# Substitutions in a minibinder against an archaeal Roadblock/LC7 protein

A loop methionine, set between a helix and an exposed strand, marks the binding site on the target, a Roadblock/LC7 domain-containing protein from Archaea. The starting design, a 79-residue minibinder, lays its first helix against that target helix and pairs its fifth strand with the target strand.

Target sequence: MKEKVLENLAPNKELNTNLDDLKEKGKFEGIIVASRSGEVIYKNIENINDIKKFASMCASVLESALGLGKTMGNQMPKKIIAELEEKTILIIEISEKKFIIFILNSQTKTNLVLNQLDEYLEKLF

Starting binder sequence: NEVTYYQLPIVRALFKPDRIDVKRSTDTEIVAEASVLLPSGTEVPLDILIEIDENSVTIRARDVDTGKVLRVRVEFEKN

Modelled complex:
Amino acid sequence: MKEKVLENLAPNKELNTNLDDLKEKGKFEGIIVASRSGEVIYKNIENINDIKKFASMCASVLESALGLGKTMGNQMPKKIIAELEEKTILIIEISEKKFIIFILNSQTKTNLVLNQLDEYLEKLF
Amino acid sequence: NEVTYYQLPIVRALFKPDRIDVKRSTDTEIVAEASVLLPSGTEVPLDILIEIDENSVTIRARDVDTGKVLRVRVEFEKN
């Protein structure tokens, strides 16, 4: 199946500016856009050691969640929320080829971010 | 079983454990033990609890030695 939303998302100055604006409005620590193979397409975060390995791990988690949805009545994973002691990571599929990672620096306001997530994504697209 | 087959890959992606031992599996809960072999040769034991709801799955992995917990929640489209 071909999903048209965001298939034409190409790195450019306008899109990168929109992602930087979203980082500021949402008070994210950073945003990463990656391919399903783990290739980093764009990032506006500086403090990730070995960002390629991080993106590859997130891609593997997404693939596993897609498989999990099949056992739950062919449900599609909407949000993947990984909570560490000091950070929360959101992993969201945006097309059949790409996904986006939001990095929050604390659990403060995580519920507010989740409640507004659809609005954030609409502003990008 | 089929549930174990699909939920365990998330654990494998996150932790890359050298072994996983499922202790209990029901329609709503999976309890497992796992270990990760560090390059030093040290095994890190993990307690894994997977909770299955109608529209979400929550995976908690606790490092038994330190008490640190990673929690991953997958929310599915339902509504």
């Amino acid at each position: 199946m071909k999903e048209k939303v965001l298939e034409n998302l190409a790195p450019n100055k306008e899109l990168n500016t929109n992602l930087d604006d979203l980082k500021e409005k949402g008070k994210f620590e950073g945003i990463i856009v990656a391919s399903r193979s783990g290739e980093v397409i764009y990032k506006n975060i500086e403090n990730i050691n070995d960002i390629k390995k991080f993106a590859s791990m997130c891609a593997s988690v997404l693939e596993s969640a897609l498989g999990l949805g099949k056992t739950m009545g062919n449900q599609m994973p909407k949000k993947i929320i990984a909570e560490l002691e000091e950070k929360t990571i959101l992993i969201i599929e945006i097309s059949e080829k790409k996904f986006i990672i939001f990095i929050l620096n604390s659990q403060t306001k995580t519920n507010l971010v989740l409640n507004q997530l659809d609005e954030y994504l609409e502003k990008l697209f | 079983n089929e549930v174990t087959y699909y939920q365990l890959p998330i654990v494998r992606a996150l932790f890359k454990p050298d072994r996983i031992d499922v202790k209990r599996s029901t329609d709503t809960e999976i309890v497992a033990e796992a270990s990760v072999l560090l390059p030093s040769g040290t095994e890190v034991p993990l307690d894994i609890l997977i909770e299955i709801d109608e529209n979400s799955v929550t995976i908690r992995a606790r490092d038994v030695d330190t008490g640190k917990v990673l929690r991953v929640r997958v929310e599915f489209e339902k509504n």

All structures and effects come from comparing computed models, and none is measured. Each candidate is built on the best design so far, called the baseline, and judged against it.

## The pocket beside the target loop

Taken alone, the F76W variant is predicted to bind less tightly than the baseline. Binder F76, on strand 5, sits among target L68, G69, M72, Q75, M76 and P77. Tryptophan keeps all but M76, while binder A13 loses target V61 and binder E54 loses its backbone hydrogen bond to target Q75. The larger ring probably fits only by displacing the binder.

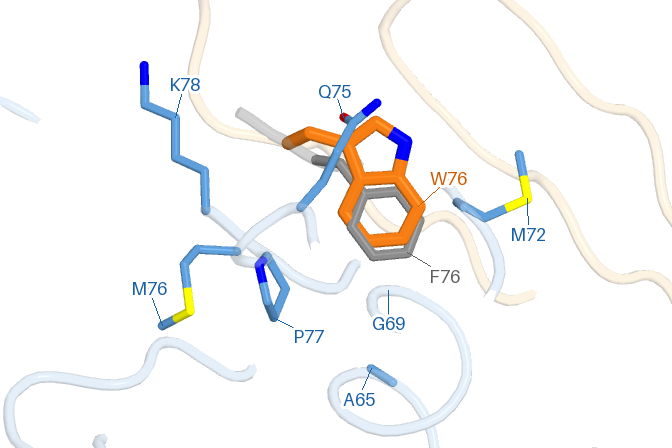
F76W is shown with target A65, G69, M72 and Q75 to K78, with the old side chain gray, the new one orange and target residues blue. Throughout, dashed lines are the polar contacts of just the one model drawn; only those that persist from model to model count as bonds in the text.

With Y6W/F76D, the modelled binder appears to bind far less tightly. In the baseline, Y6 on helix 1 rests against target G67, L68 and T71, and F76 fills the pocket. The candidate cannot be placed reliably on the target. Burying a charge is a plausible cause, but the two effects cannot be separated.

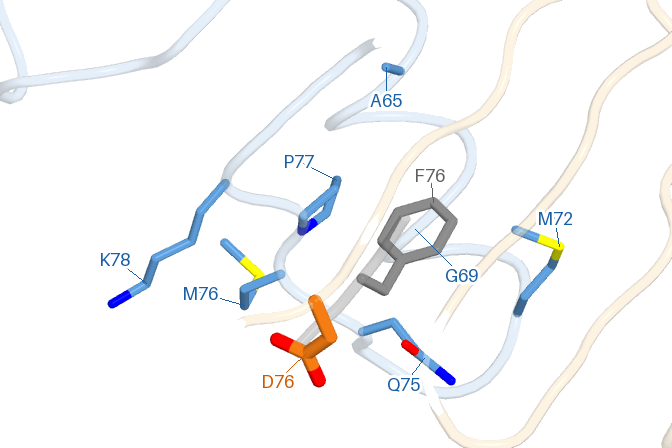
F76D is shown with target G69, M72, Q75 and P77.

For the F76L variant, the predicted affinity improves, making it the new baseline. Leucine gives up target L68 and M76 but keeps G69, M72, Q75 and P77. A smaller hydrophobic side chain may settle against this loop more easily than an aromatic ring.

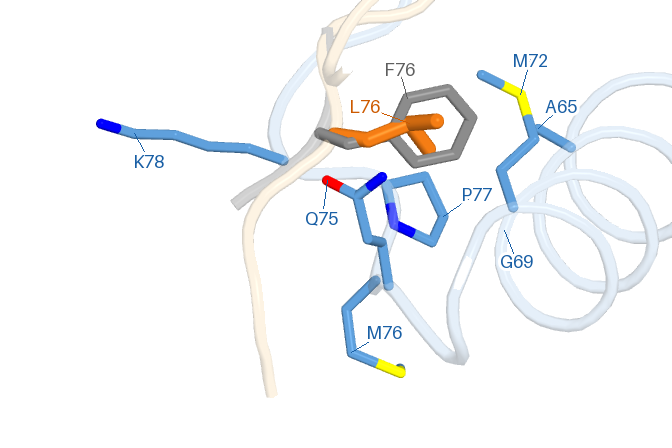
F76L is shown with target G69, M72, Q75 and P77.

I52Y, applied to this baseline, yields a looser binder in the model. Binder I52, on strand 3, lies against target M72, whereas tyrosine only grazes it. Although binder I10 gains target A65, the compact aliphatic side chain seems the better partner for the methionine.

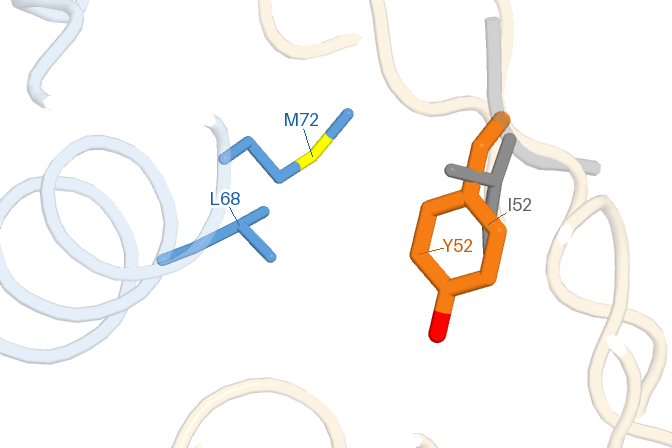
I52Y is shown with target L68 and M72.

N79Y is expected to leave binding as is. The binder's last residue contacts target M76 in either form, so the ring apparently adds little, and asparagine stays.

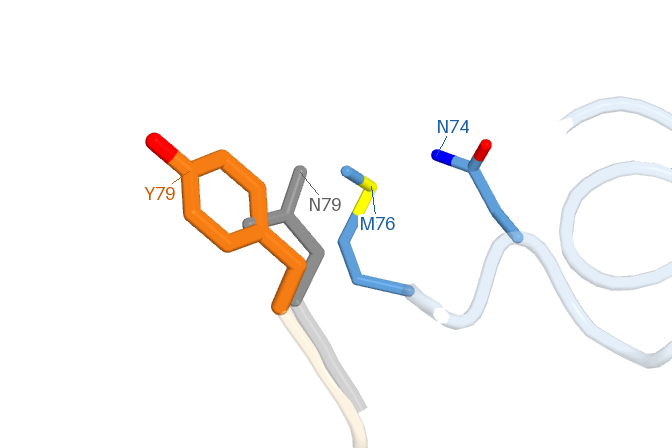
N79Y is shown with target N74 and M76.

## Helix 1 and the paired strand

On its own, P9G may well tighten binding, according to the prediction, and it is carried forward. Both residues merely brush target S64 from helix 1, so the contacts do not explain the gain. Removing proline's rigid ring may let the backbone relax.

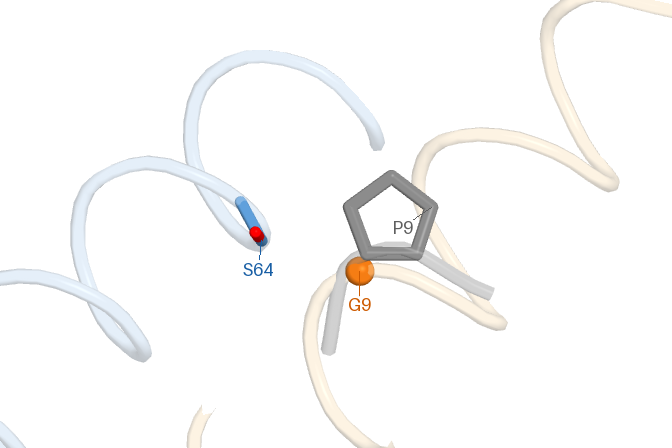
P9G is shown with target S64.

With R71M, the modelled binder appears to bind about as tightly. Methionine trades the salt bridge to target E83 for packing against it, while the hydrogen bonding between the two backbones persists. The charge pair therefore seems dispensable, though the baseline keeps R71.

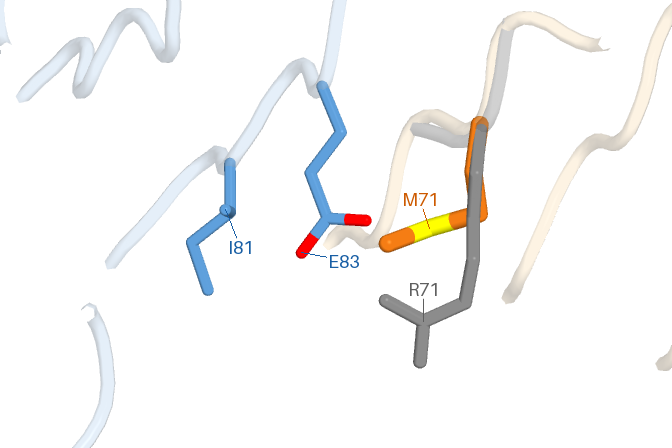
R71M is shown with target I81 and E83.

For the L70E variant, the computed affinity improves, and E70 joins the baseline. This strand 5 position still contacts target L84, but the binder shifts. Its Y5 reaches target K53, and its Q7 meets target L84 and hydrogen-bonds to the backbone of E85. Binder Y6 meanwhile leaves target G67, L68 and T71. The gain may reflect this rearrangement more than any contact of the glutamate itself.

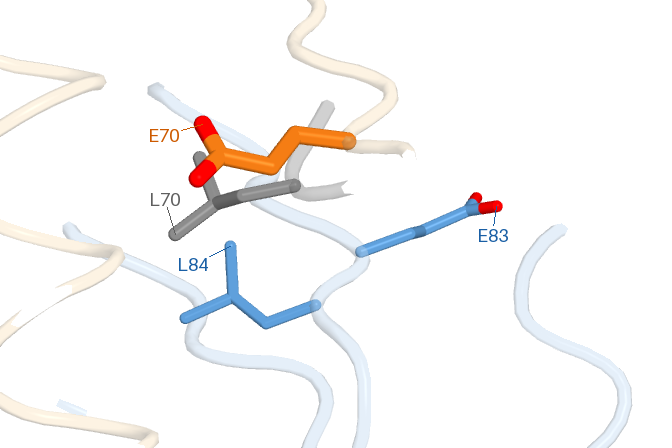
L70E is shown with target E83 and L84.

V3K yields a binder predicted to match the baseline, and is not kept. Valine, on helix 1, hardly reaches target E85 and E86, while lysine forms salt bridges with both. Nearby, binder Q7 exchanges packing for a hydrogen bond at target E85, and binder L8 and K68 meet target I89 and E85, respectively. The new charge pairs may only repay the cost of shedding water.

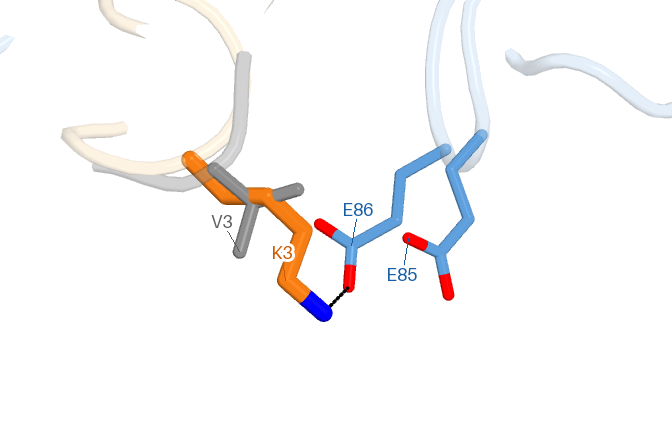
V3K is shown with target E85 and E86.

E77L is expected to weaken binding. Leucine preserves both the backbone hydrogen bond from strand 5 to target M76 and the contact with target K78, and binder K68 gains a salt bridge to target E85. However, binder V74 loses target P77. That loss, or the removal of a negative charge beside the target lysine, may account for the decline.

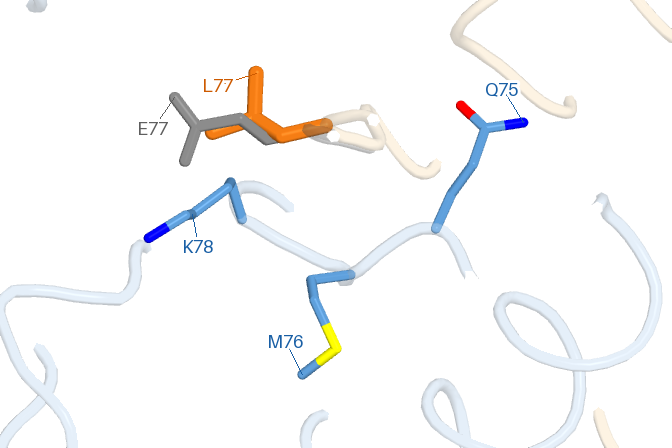
E77L is shown with target Q75, M76 and K78.

Taken together, Q7L/D53E is predicted to tighten binding, and both substitutions are retained. Binder position 7 leaves target L84 and E85 for L68, a natural partner for leucine, and the binder moves again. Its E2 and V3 now meet target T71 and its Y6 regains G67, while its Y5 releases target K53 and its L8 releases F54 and M57. Binder position 53, on strand 3, only skims target M72 before and after. The contacts point to the leucine, but no candidate isolates it.

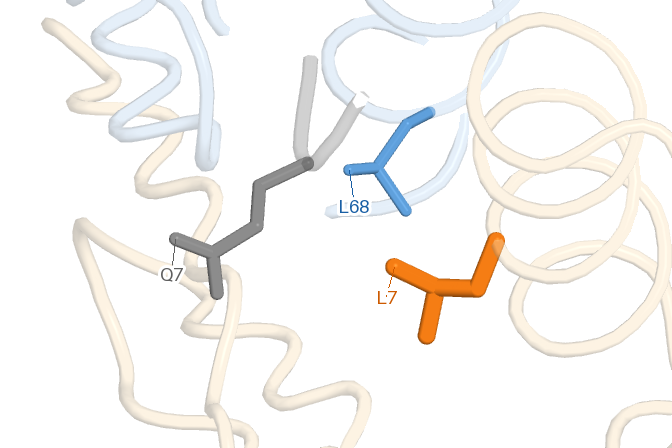
Q7L is shown with target L68, with the old binder laid onto the new pose.

## The binder's C-terminal end

With L76D, the binder appears in the model to bind less tightly. Leucine's contacts with target G69, M72, Q75 and P77 give way to packing and a hydrogen bond with N74. Binder E54 and N55 both lose hydrogen bonds to target Q75, and binder V3 moves from target T71 to L68. Aspartate probably turns toward a polar partner and leaves the pocket unfilled.

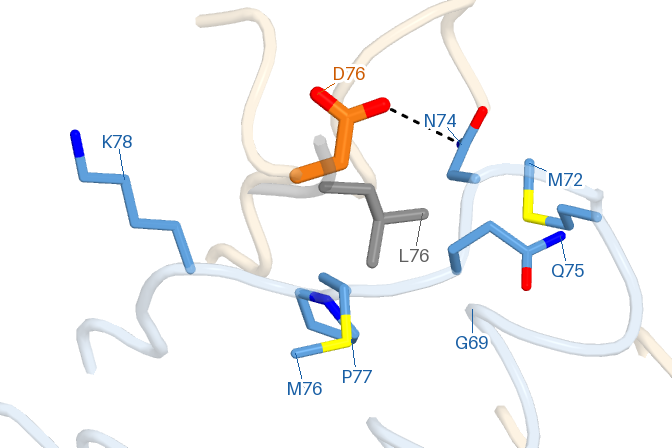
L76D is shown with target G69, M72, N74, Q75 and P77.

For the K78S variant, the predicted affinity holds steady. Binder K78, in the terminal loop, leans on target Q75, which the shorter serine scarcely reaches. The contact seems to matter little, and the baseline is unchanged.

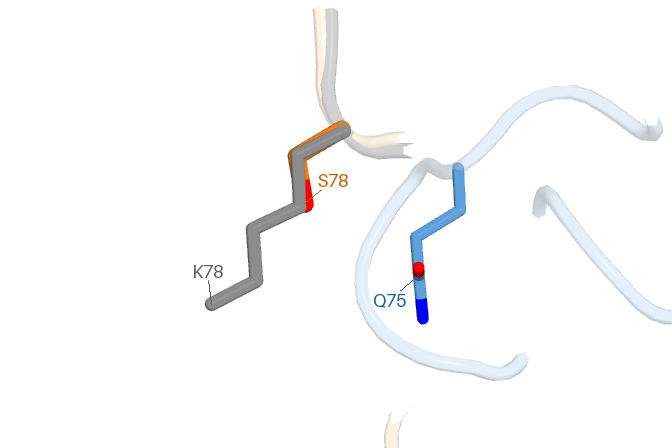
Binder K78S is shown with target Q75.

## The helix face and the sheet

G9S yields a binder computed to be equivalent to the baseline, so glycine stays. Serine likewise makes only marginal contact with target S64. Binder A13 loses target S60 and V61, and binder K78 loses target Q75, at no evident cost. This fits the idea that the earlier gain comes from removing proline.

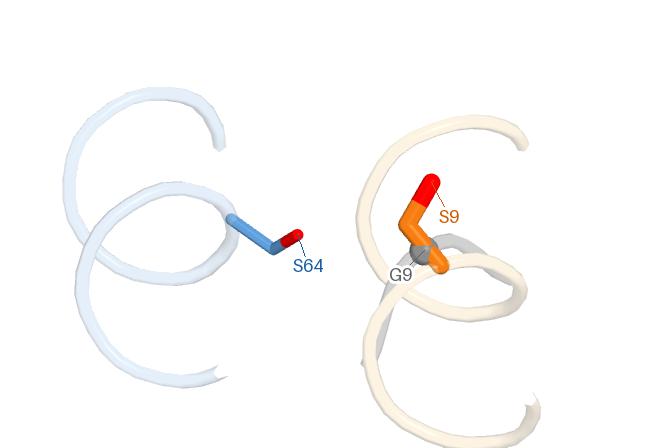
G9S is shown with target S64.

R71I is expected to leave binding about the same and is not adopted. Isoleucine loses the salt bridge to target E83 but keeps the backbone hydrogen bond. As with methionine, strand pairing seems to be this position's main contribution.

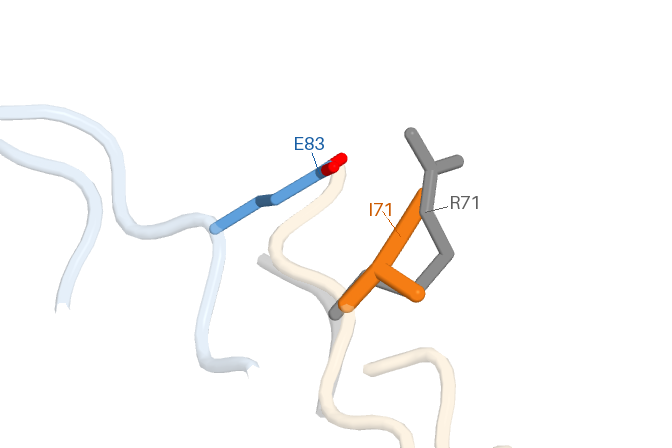
R71I is shown with target E83.

Taken alone, the Y6F variant may well bind as tightly as the baseline, as modelled. Both rings lie across target S64, G67 and L68, suggesting that the hydroxyl adds little. Tyrosine remains.

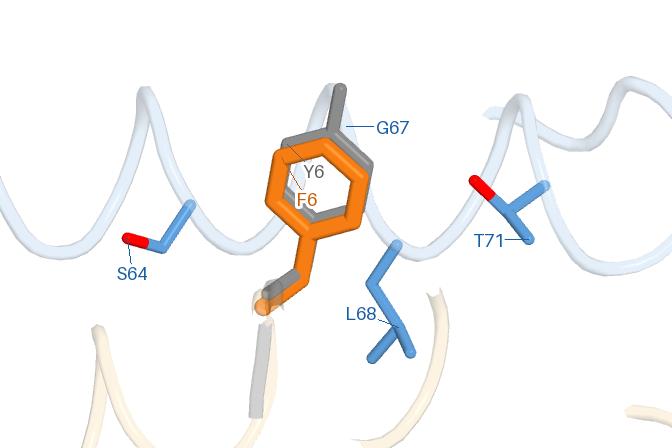
Y6F is shown with target S64, G67, L68 and T71.

With T42S, predicted binding appears just as tight, and the baseline stands. Neither residue at this strand 3 position makes lasting contact with the target. The salt bridge between binder E75 and target K79 disappears without apparent penalty.

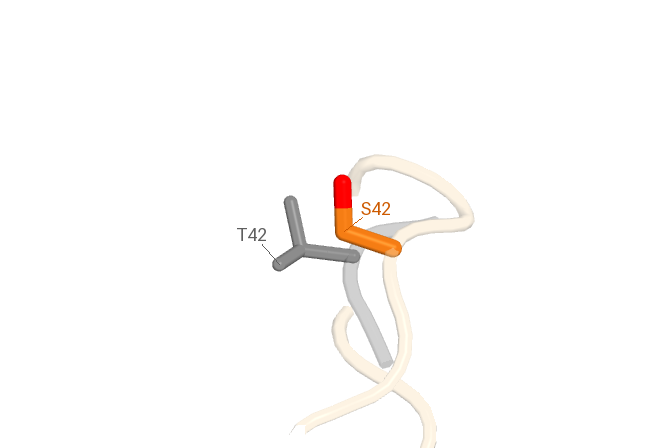
T42S is shown, with no target residue close enough to draw.

## The whole interface

The best design carries Q7L/P9G/D53E/L70E/F76L. It is predicted to bind far better than the starting design, and its interface is modelled with confidence.

Final binder sequence: NEVTYYLLGIVRALFKPDRIDVKRSTDTEIVAEASVLLPSGTEVPLDILIEIEENSVTIRARDVDTGKVERVRVELEKN

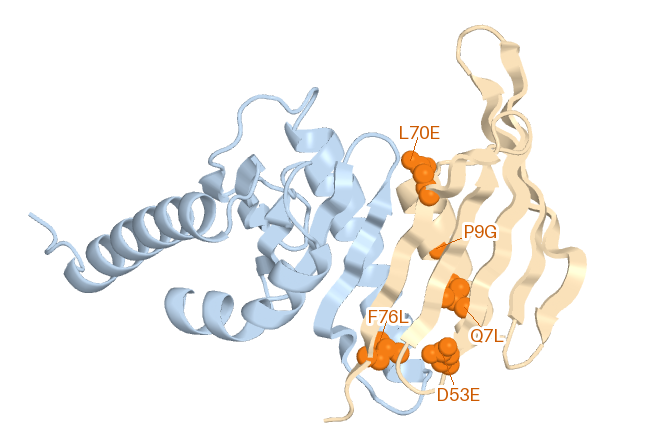
The final complex is shown with the target pale blue, the binder pale orange and the side chains that differ from the start as orange spheres.

The predictions favor a binder that pairs a strand with the target and covers the neighboring helix with hydrophobic side chains. Binder R71, R73, E75 and E77 form backbone hydrogen bonds along the target from E83 to M76, while binder V72 and V74 rest on target A82 and I80. Binder position 71 accepts arginine, methionine or isoleucine, whereas glutamate is favored over leucine at 70 and 77.

At the target loop, the models prefer medium-sized aliphatic residues, with binder L76 in the pocket and I52 against target M72. On helix 1, the favored arrangement has tyrosine or phenylalanine at 6, glycine or serine at 9, and a leucine at 7, tested only alongside D53E, facing target L68. Binder I10, A13 and L14 extend this surface but are not varied.

The predictions argue against tryptophan or aspartate at binder position 76, tyrosine at 52 and proline at 9, and they show no benefit from extra salt bridges at position 3 or an aromatic ring at the C terminus.